# Side-chain preferences of a minibinder against a putative acetyltransferase

The target was a putative acetyltransferase from Bacillota, possibly a single domain of the full protein. Its binding site combined aromatic and charged residues on β-strands with neighbouring loops, one of them rich in acidic side chains. Nothing was tested at the bench, so all structures and effects on binding are computed predictions.

Target sequence: MSIYIESVDSFNINEVKNLKIAKKQFHFIETITDCLNEAMKSSQWHPIAIYKGNIVVGFAIYGCFGENKETWIDRILIDEQHQRKGYGREAMKLLINLVLNKYDINTIYLSIVRNNDIARALYEELGFRYTSIDDLNGELIFKYNKH

Starting minibinder, 81 residues: MLRPPQASPEEVEARARALAERYPGIAYFFDESAGEYVFRLRSGGDVHELRGRTVAELAESILKNREISLRFLVRTVERLQ

The predicted pose of the binder on its target:
């Protein structure tokens, strides 16, 4: 039984919007509706749905910007009823491979809220490393480099 | 892209000032002629600015224009190596 990812489209958008954010995560991430609205205004952000079988179990967004192809994976979210099953890890592996190939790049950025230890542990296991640079909101900037 | 605020306007200003002191492509200053606080990023020939009449307005602009801020912070990270 495998995880796969697809673009958010008219077929799955309502299921994506209905994903339930765990109460503890609510303080770390803006709403999915806000992310989708921003993506509608920018062709460079690409929202995706994360599937287990025929069910949307999560959401993420990625983007690539400028001549230097500065590439971000952002806002990965697994529905509260599907957490702690490895879906986030598998989705991130798929998403890393997707953006590396789509944009023909070697480097991916993401940021995390300082006290989000679960996300930090996951991203470090996947090969992201803290850059020692924080953004102006105090989020930690992490970087993945393709071998 | 919108994120819930994690930092106070004063913390945003302190971080902006610290970046400006450390990195020549980053400036934080008060523009007397416009009456605005300015956070400016210079990278490769591109110049981008965020502005506010108060520290709080500038901080709000930074948080609301996160895509622009992240793009320039990435360029800063890459140049510092």
């Amino acid at each position: 039984m495998s995880i796969y990812i697809e673009s958010v489209d008219s077929f799955n958008i309502n299921e994506v919007k209905n994903l339930k954010i765990a109460k503890k995560q609510f303080h770390f991430i803006e709403t999915i509706t806000d992310c989708l609205n921003e993506a509608m205004k920018s062709s460079q952000w690409h929202p995706i749905a994360i599937y287990k079988g025929n069910i949307v179990v999560g959401f993420a967004i990625y983007g690539c910007f400028g001549e230097n192809k500065e590439t971000w994976i952002d806002r990965i979210l697994i529905d509260e009823q599907h957490q702690r099953k490895g879906y986030g890890r598998e989705a991130m592996k798929l998403l890393i491979n997707l953006v590396l190939n789509k944009y023909d790049i070697n480097t991916i950025y993401l940021s995390i809220v300082r006290n989000n230890d679960i996300a930090r542990a996951l991203y470090e296991e996947l090969g992201f490393r803290y850059t020692s640079i924080d953004d102006l909101n105090g989020e930690l900037i992490f970087k993945y480099n393709k071998h | 892209m919108l994120r819930p605020p994690q930092a106070s306007p004063e913390e945003v200003e302190a971080r902006a000032r610290a970046l400006a002191e450390r990195y020549p492509g980053i400036a934080y200053f008060f523009d007397e002629s416009a009456g605005e606080y300015v956070f400016r990023l210079r990278s490769g020939g591109d110049v981008h600015e965020l502005r506010g009449r108060t520290v709080a307005e500038l901080a709000e602009s930074i948080l609301k224009n996160r895509e622009i801020s992240l793009r320039f912070l990435v360029r800063t990270v890459e140049r510092l190596q």

Each design was made from, and compared with, the best one so far, termed the incumbent.

## The N-terminal loop and its neighbours

The first design combined R3I, L63F and R71E. Binder Arg3 had formed salt bridges with target Asp74 and Glu139 while lying near target Arg75; Leu63 and Arg71 had rested on target Asn137 and Phe65, respectively. Predicted target engagement was greatly reduced, and no reliable binding mode emerged. No single mutation could be blamed.

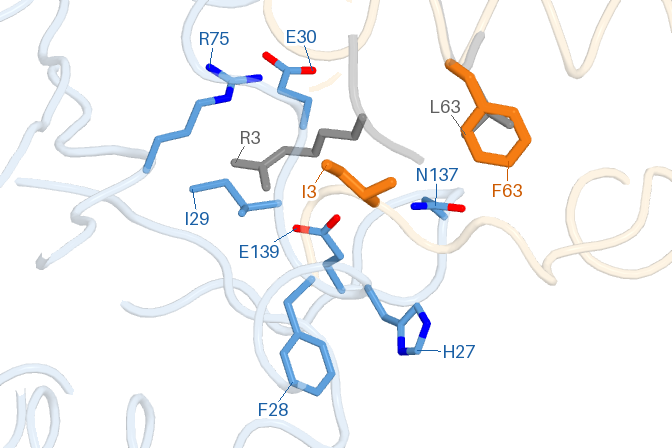
R3I and L63F overlaid on the earlier pose, with old side chains gray, new ones orange and target residues, including Arg75, Asn137 and Glu139, blue. Dashes in these pictures mark polar contacts in a single prediction; a bond that most other predictions lack is treated as absent in the text.

R3Y changed the same arginine alone. Under this variant, interaction with the target was predicted to be favoured, and it became the incumbent. The binder shifted, and Tyr3 lay against target Arg75 and hydrogen-bonded to it. Relief of charge repulsion may have outweighed the lost salt bridges.

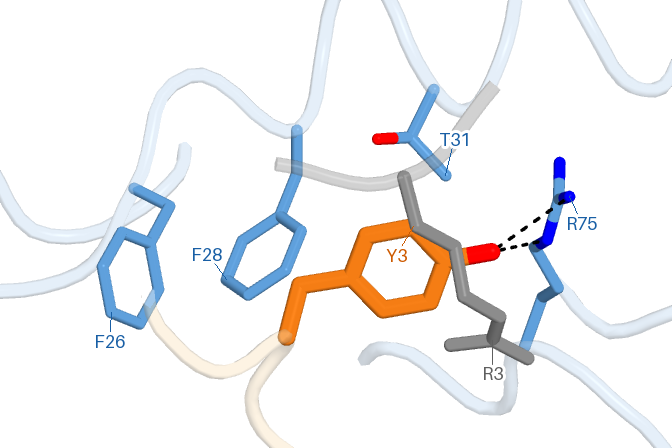
R3Y near target Phe28, Thr31 and Arg75, with the old binder overlaid on the new pose.

L63Y replaced the leucine adjoining target Asn137. Against the incumbent, it likely lost on predicted binding. Tyr63 found no lasting partner, suggesting that a large aromatic ring fitted less well than leucine.

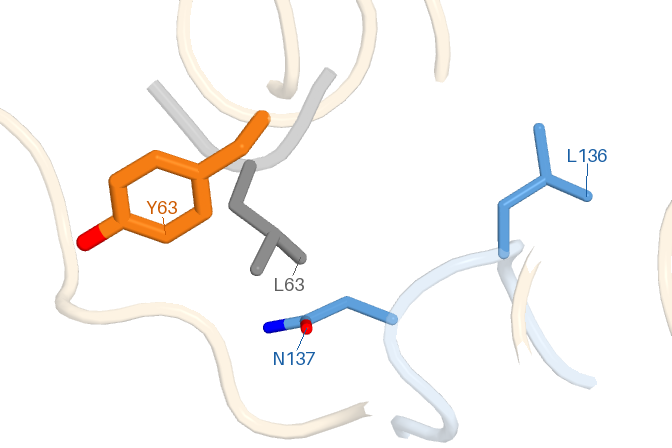
L63Y beside target Leu136 and Asn137.

## Contacts around target Leu136 and the strands

P4F, F39K and L70V were introduced together. Pro4 had touched target Val113 and Glu139, Phe39 target Leu136, and Leu70 target Trp72, Asp135 and Ile141. Modelled engagement fell sharply, leaving the binder without a credible placement. Lost nonpolar packing was a plausible cause, although the three effects were inseparable.

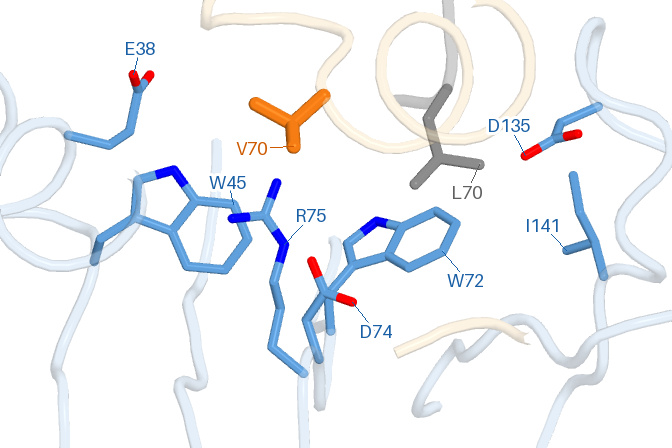
L70V overlaid on the earlier pose, near target Trp72, Asp135 and Ile141.

Another design carried R15K, A16M and R66Y. Arg15 had lain against target Leu136 and Gly138, Ala16 had grazed that leucine, and Arg66 had paired with target Asp74 near target Arg75. Interaction was predicted to be strongly disfavoured. No dependable complex emerged to show which mutation mattered.

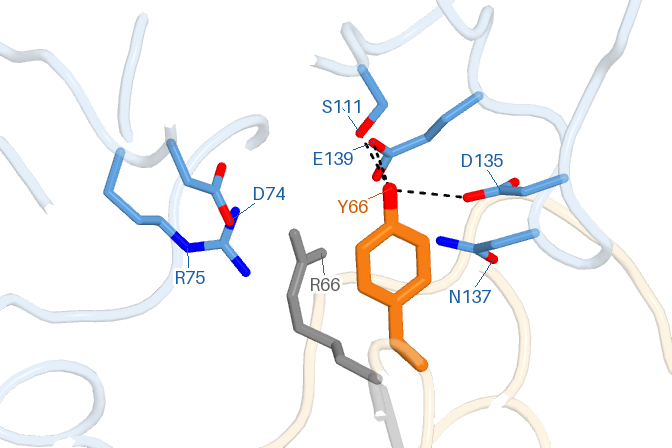
R66Y among target Asp74, Arg75, Asp135 and Glu139.

R66N altered only the binder arginine paired with target Asp74. It was expected to lose to the incumbent on binding. Asn66 hydrogen-bonded to target Asp135, but a short, neutral amide probably could not replace a long cation among these acidic residues.

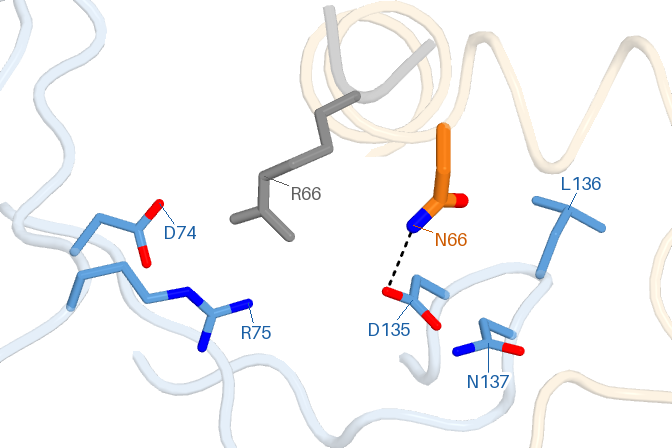
R66N near target Asp74, Arg75 and Asp135.

V77A shortened a side chain resting on target Ile133. Computed engagement was comparable to that of the incumbent, which was retained. Ala77 still reached the isoleucine, so the extra bulk of valine appeared dispensable.

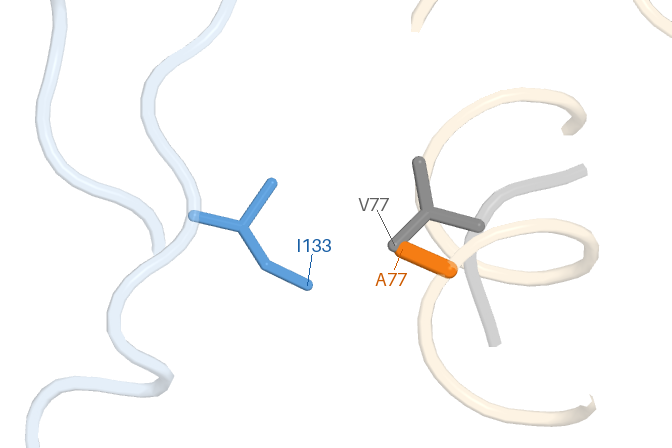
V77A beside target Ile133.

R15M replaced the arginine lying against target Leu136 and Gly138. Under this variant, modelled interaction was heavily disfavoured, with no trustworthy pose. A long nonpolar chain seemed insufficient, although the earlier packing contacts did not explain so large a loss.

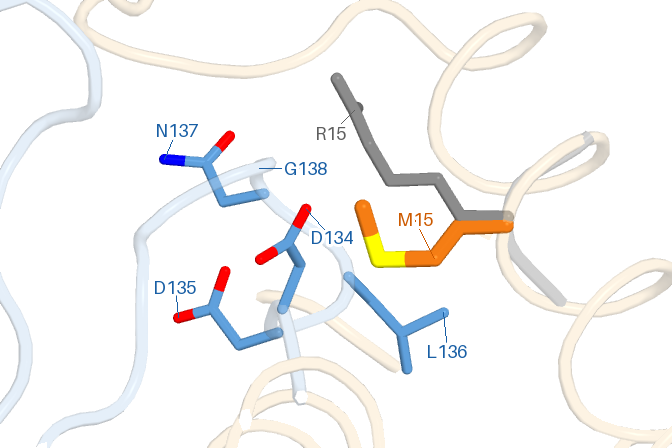
R15M overlaid on the earlier pose, near target Asp134, Leu136 and Gly138.

R71A truncated an arginine that had spanned target Trp45, Phe65 and Trp72. It likely lost to the incumbent on computed binding. The binder moved, and Ala71 touched target Glu70 instead; alanine was presumably too small to cover the aromatic patch.

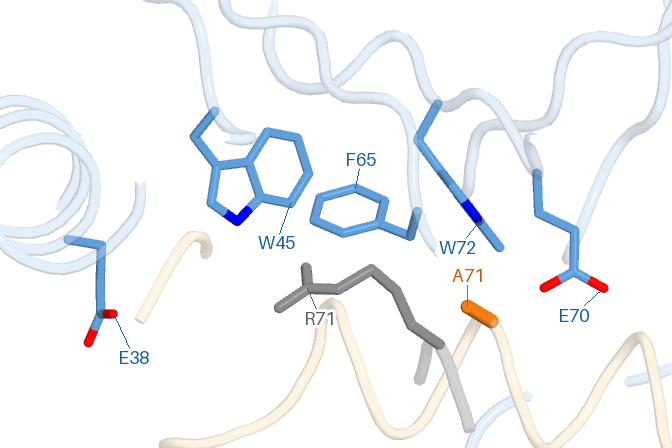
R71A with target Trp45, Phe65, Glu70 and Trp72.

## The binder's loops and the rim of the Leu136 contact

Y3E exchanged the tyrosine hydrogen-bonded to target Arg75. Predicted engagement stayed about level, and Tyr3 was kept. Glu3 formed a salt bridge with the same arginine, suggesting that either a neutral or an acidic partner suited it.

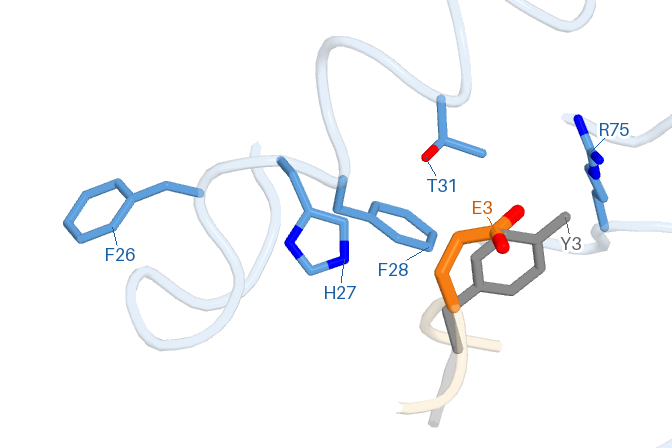
Y3E near target Phe28, Thr31 and Arg75.

F39Y added a hydroxyl to the ring contacting target Leu136. Interaction was predicted to be essentially unaffected, and Phe39 stayed. Tyr39 made the same contact, its hydroxyl apparently adding little, while binder Tyr3 gained packing without evident benefit.

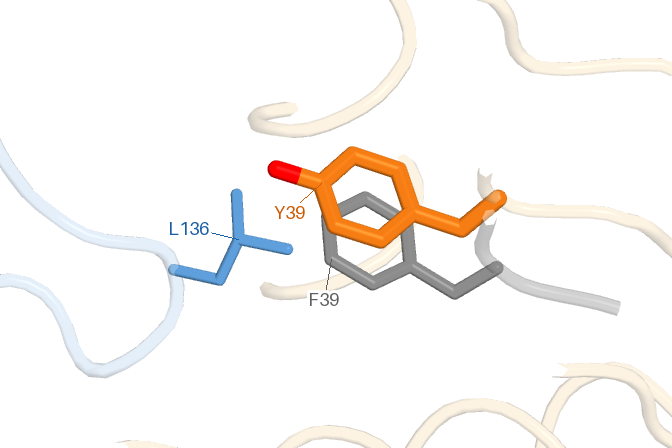
F39Y beside target Leu136.

P4E, V12I and I62Y came next. Pro4 had contacted target Val113 and Glu139, while Val12 had brushed target Leu136 and Ile62 had packed against it. The design likely won on predicted binding, and all three mutations were carried forward. Glu4 made a backbone hydrogen bond to target Asn137, and Ile12 settled against target Leu136. Tyr62 lay along target Asp135 and Leu136, hydrogen-bonding to the former and to the backbone of the latter. A closer fit around this loop probably helped, but no mutation was tested separately.

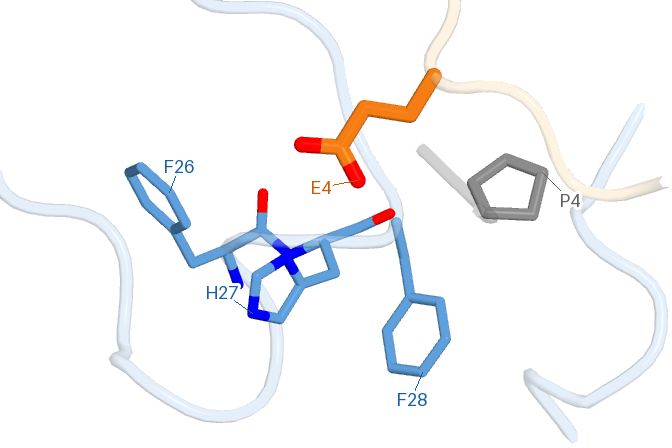
P4E near target Phe26, His27 and Phe28, with the old binder overlaid on the new pose.

Q81I changed the binder's C-terminal residue, which had only skimmed target Asn68. Modelled engagement was comparable, and the incumbent stood. Ile81 made no persistent contact, consistent with a peripheral position.

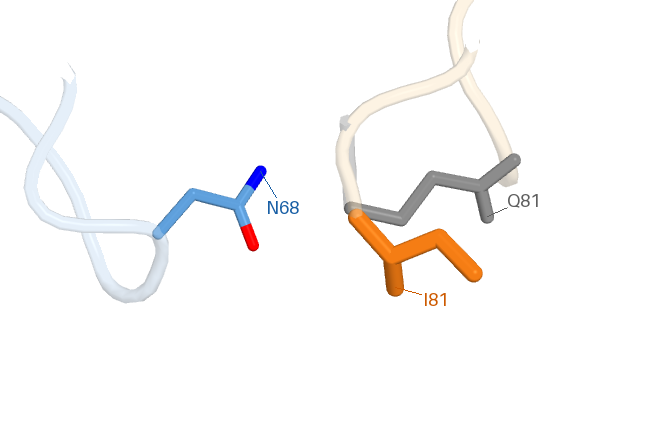
Q81I near target Asn68.

## The two helical faces

L19Y replaced a first-helix leucine in marginal contact with target Leu136. Under this variant, computed interaction was favoured, and it became the incumbent. Tyr19 packed against that target leucine and hydrogen-bonded to the backbone of target Asp134. Its greater reach and polar tip probably allowed both contacts at once.

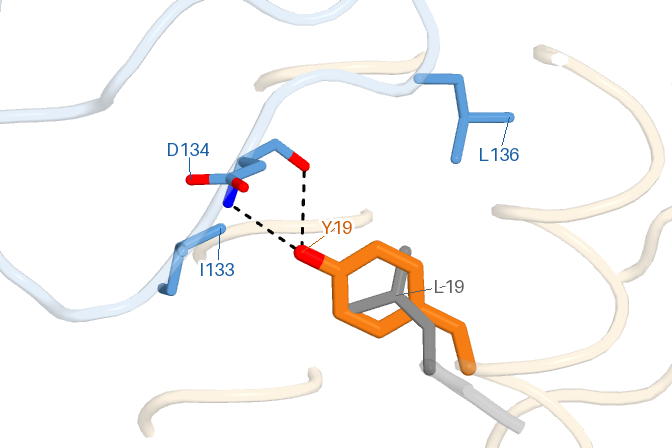
L19Y with target Ile133, Asp134 and Leu136.

E67Q, L70K and R79Q altered the second helix. Glu67 had hydrogen-bonded to target Trp45 while lying close to the like-charged target Glu38. Leu70 had touched target Trp72, Asp135 and Ile141, and Arg79 had lacked a regular partner. The combination was expected to beat the incumbent on binding, and replaced it. Gln67 lay against target Trp45 and Arg75 and hydrogen-bonded to target Asp74. Lys70 kept contact with target Asp135, adding a hydrogen bond to target Ser111 and a salt bridge to target Glu139, while Gln79 remained free. A better charge match to the acidic surface was a plausible explanation, though individual contributions were unresolved.

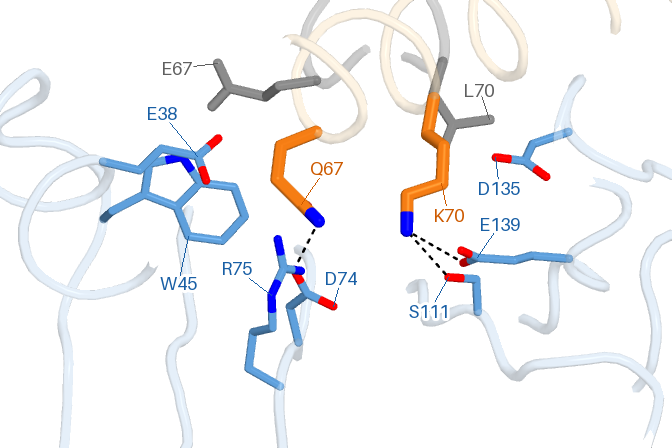
L70K and E67Q among target Glu38, Trp45, Asp74, Ser111 and Glu139.

L2W, R15E and E78A were then combined. Leu2 had grazed target Ile29, and Arg15 had rested on target Leu136 near target Arg114. Glu78 had touched target Ile133, hydrogen-bonded to target Tyr109 and paired with target Lys143. Predicted engagement was greatly reduced. Glu15 still met target Leu136, but neither Trp2 nor Ala78 held a stable contact. Losing binder Arg15, the polar bonds of Glu78, or both may have been responsible.

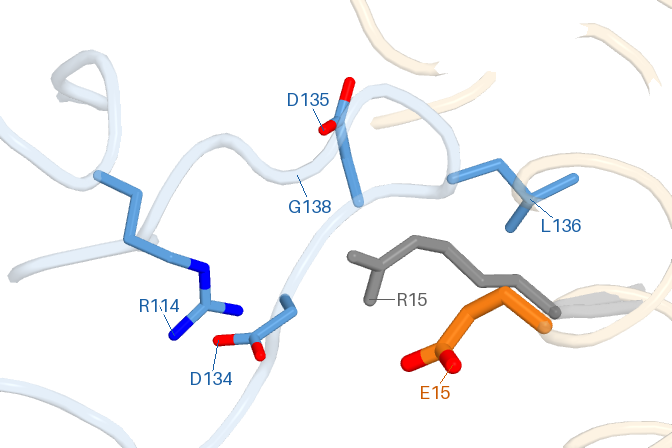
R15E near target Arg114, Asp134 and Leu136.

## The interface as a whole

The best design carried R3Y, P4E, V12I, L19Y, I62Y, E67Q, L70K and R79Q. It was predicted to bind far better than the starting minibinder, and its interface was modelled with confidence.

Final sequence: MLYEPQASPEEIEARARAYAERYPGIAYFFDESAGEYVFRLRSGGDVHELRGRTVAELAESYLKNRQISKRFLVRTVEQLQ

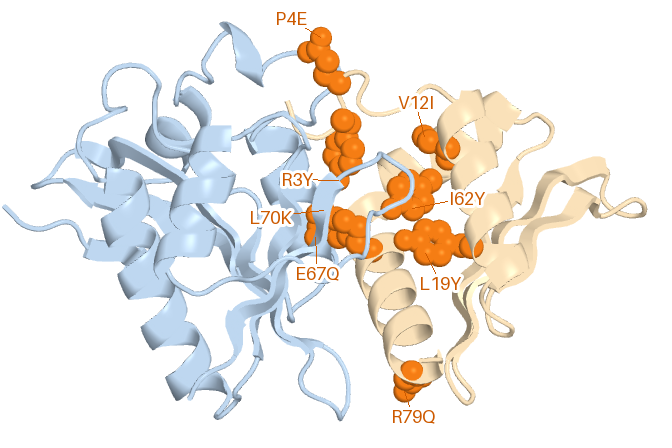
The whole final complex, with the target pale blue, the binder pale orange and side chains differing from the start as orange spheres.

The predictions favoured a binder that enclosed target Leu136, here with Ile12, Arg15, Ala16, Tyr19, Phe39 and Tyr62. Tyrosine suited binder positions 19 and 62, where it also hydrogen-bonded to the target loop, whereas either aromatic residue served at 39.

Along the second helix, they favoured arginine at 66 near the target's acidic groups and a long side chain at 71 across its aromatic patch. Neutral Gln67 and cationic Lys70 were supported only within a group of mutations, as were Ile12 and Tyr62. Binder Val74 supplied nonpolar packing and Glu78 paired with target Lys143, although neither was varied alone. Position 3 did better with tyrosine than arginine and accepted glutamate, but was not among the final contacts. Positions 77 and 81 tolerated the changes tried.

The predictions argued against a positive charge at binder position 3, an aromatic ring at 63, shortening Arg66 or Arg71, and above all replacing Arg15, whose loss accompanied a large predicted decline every time.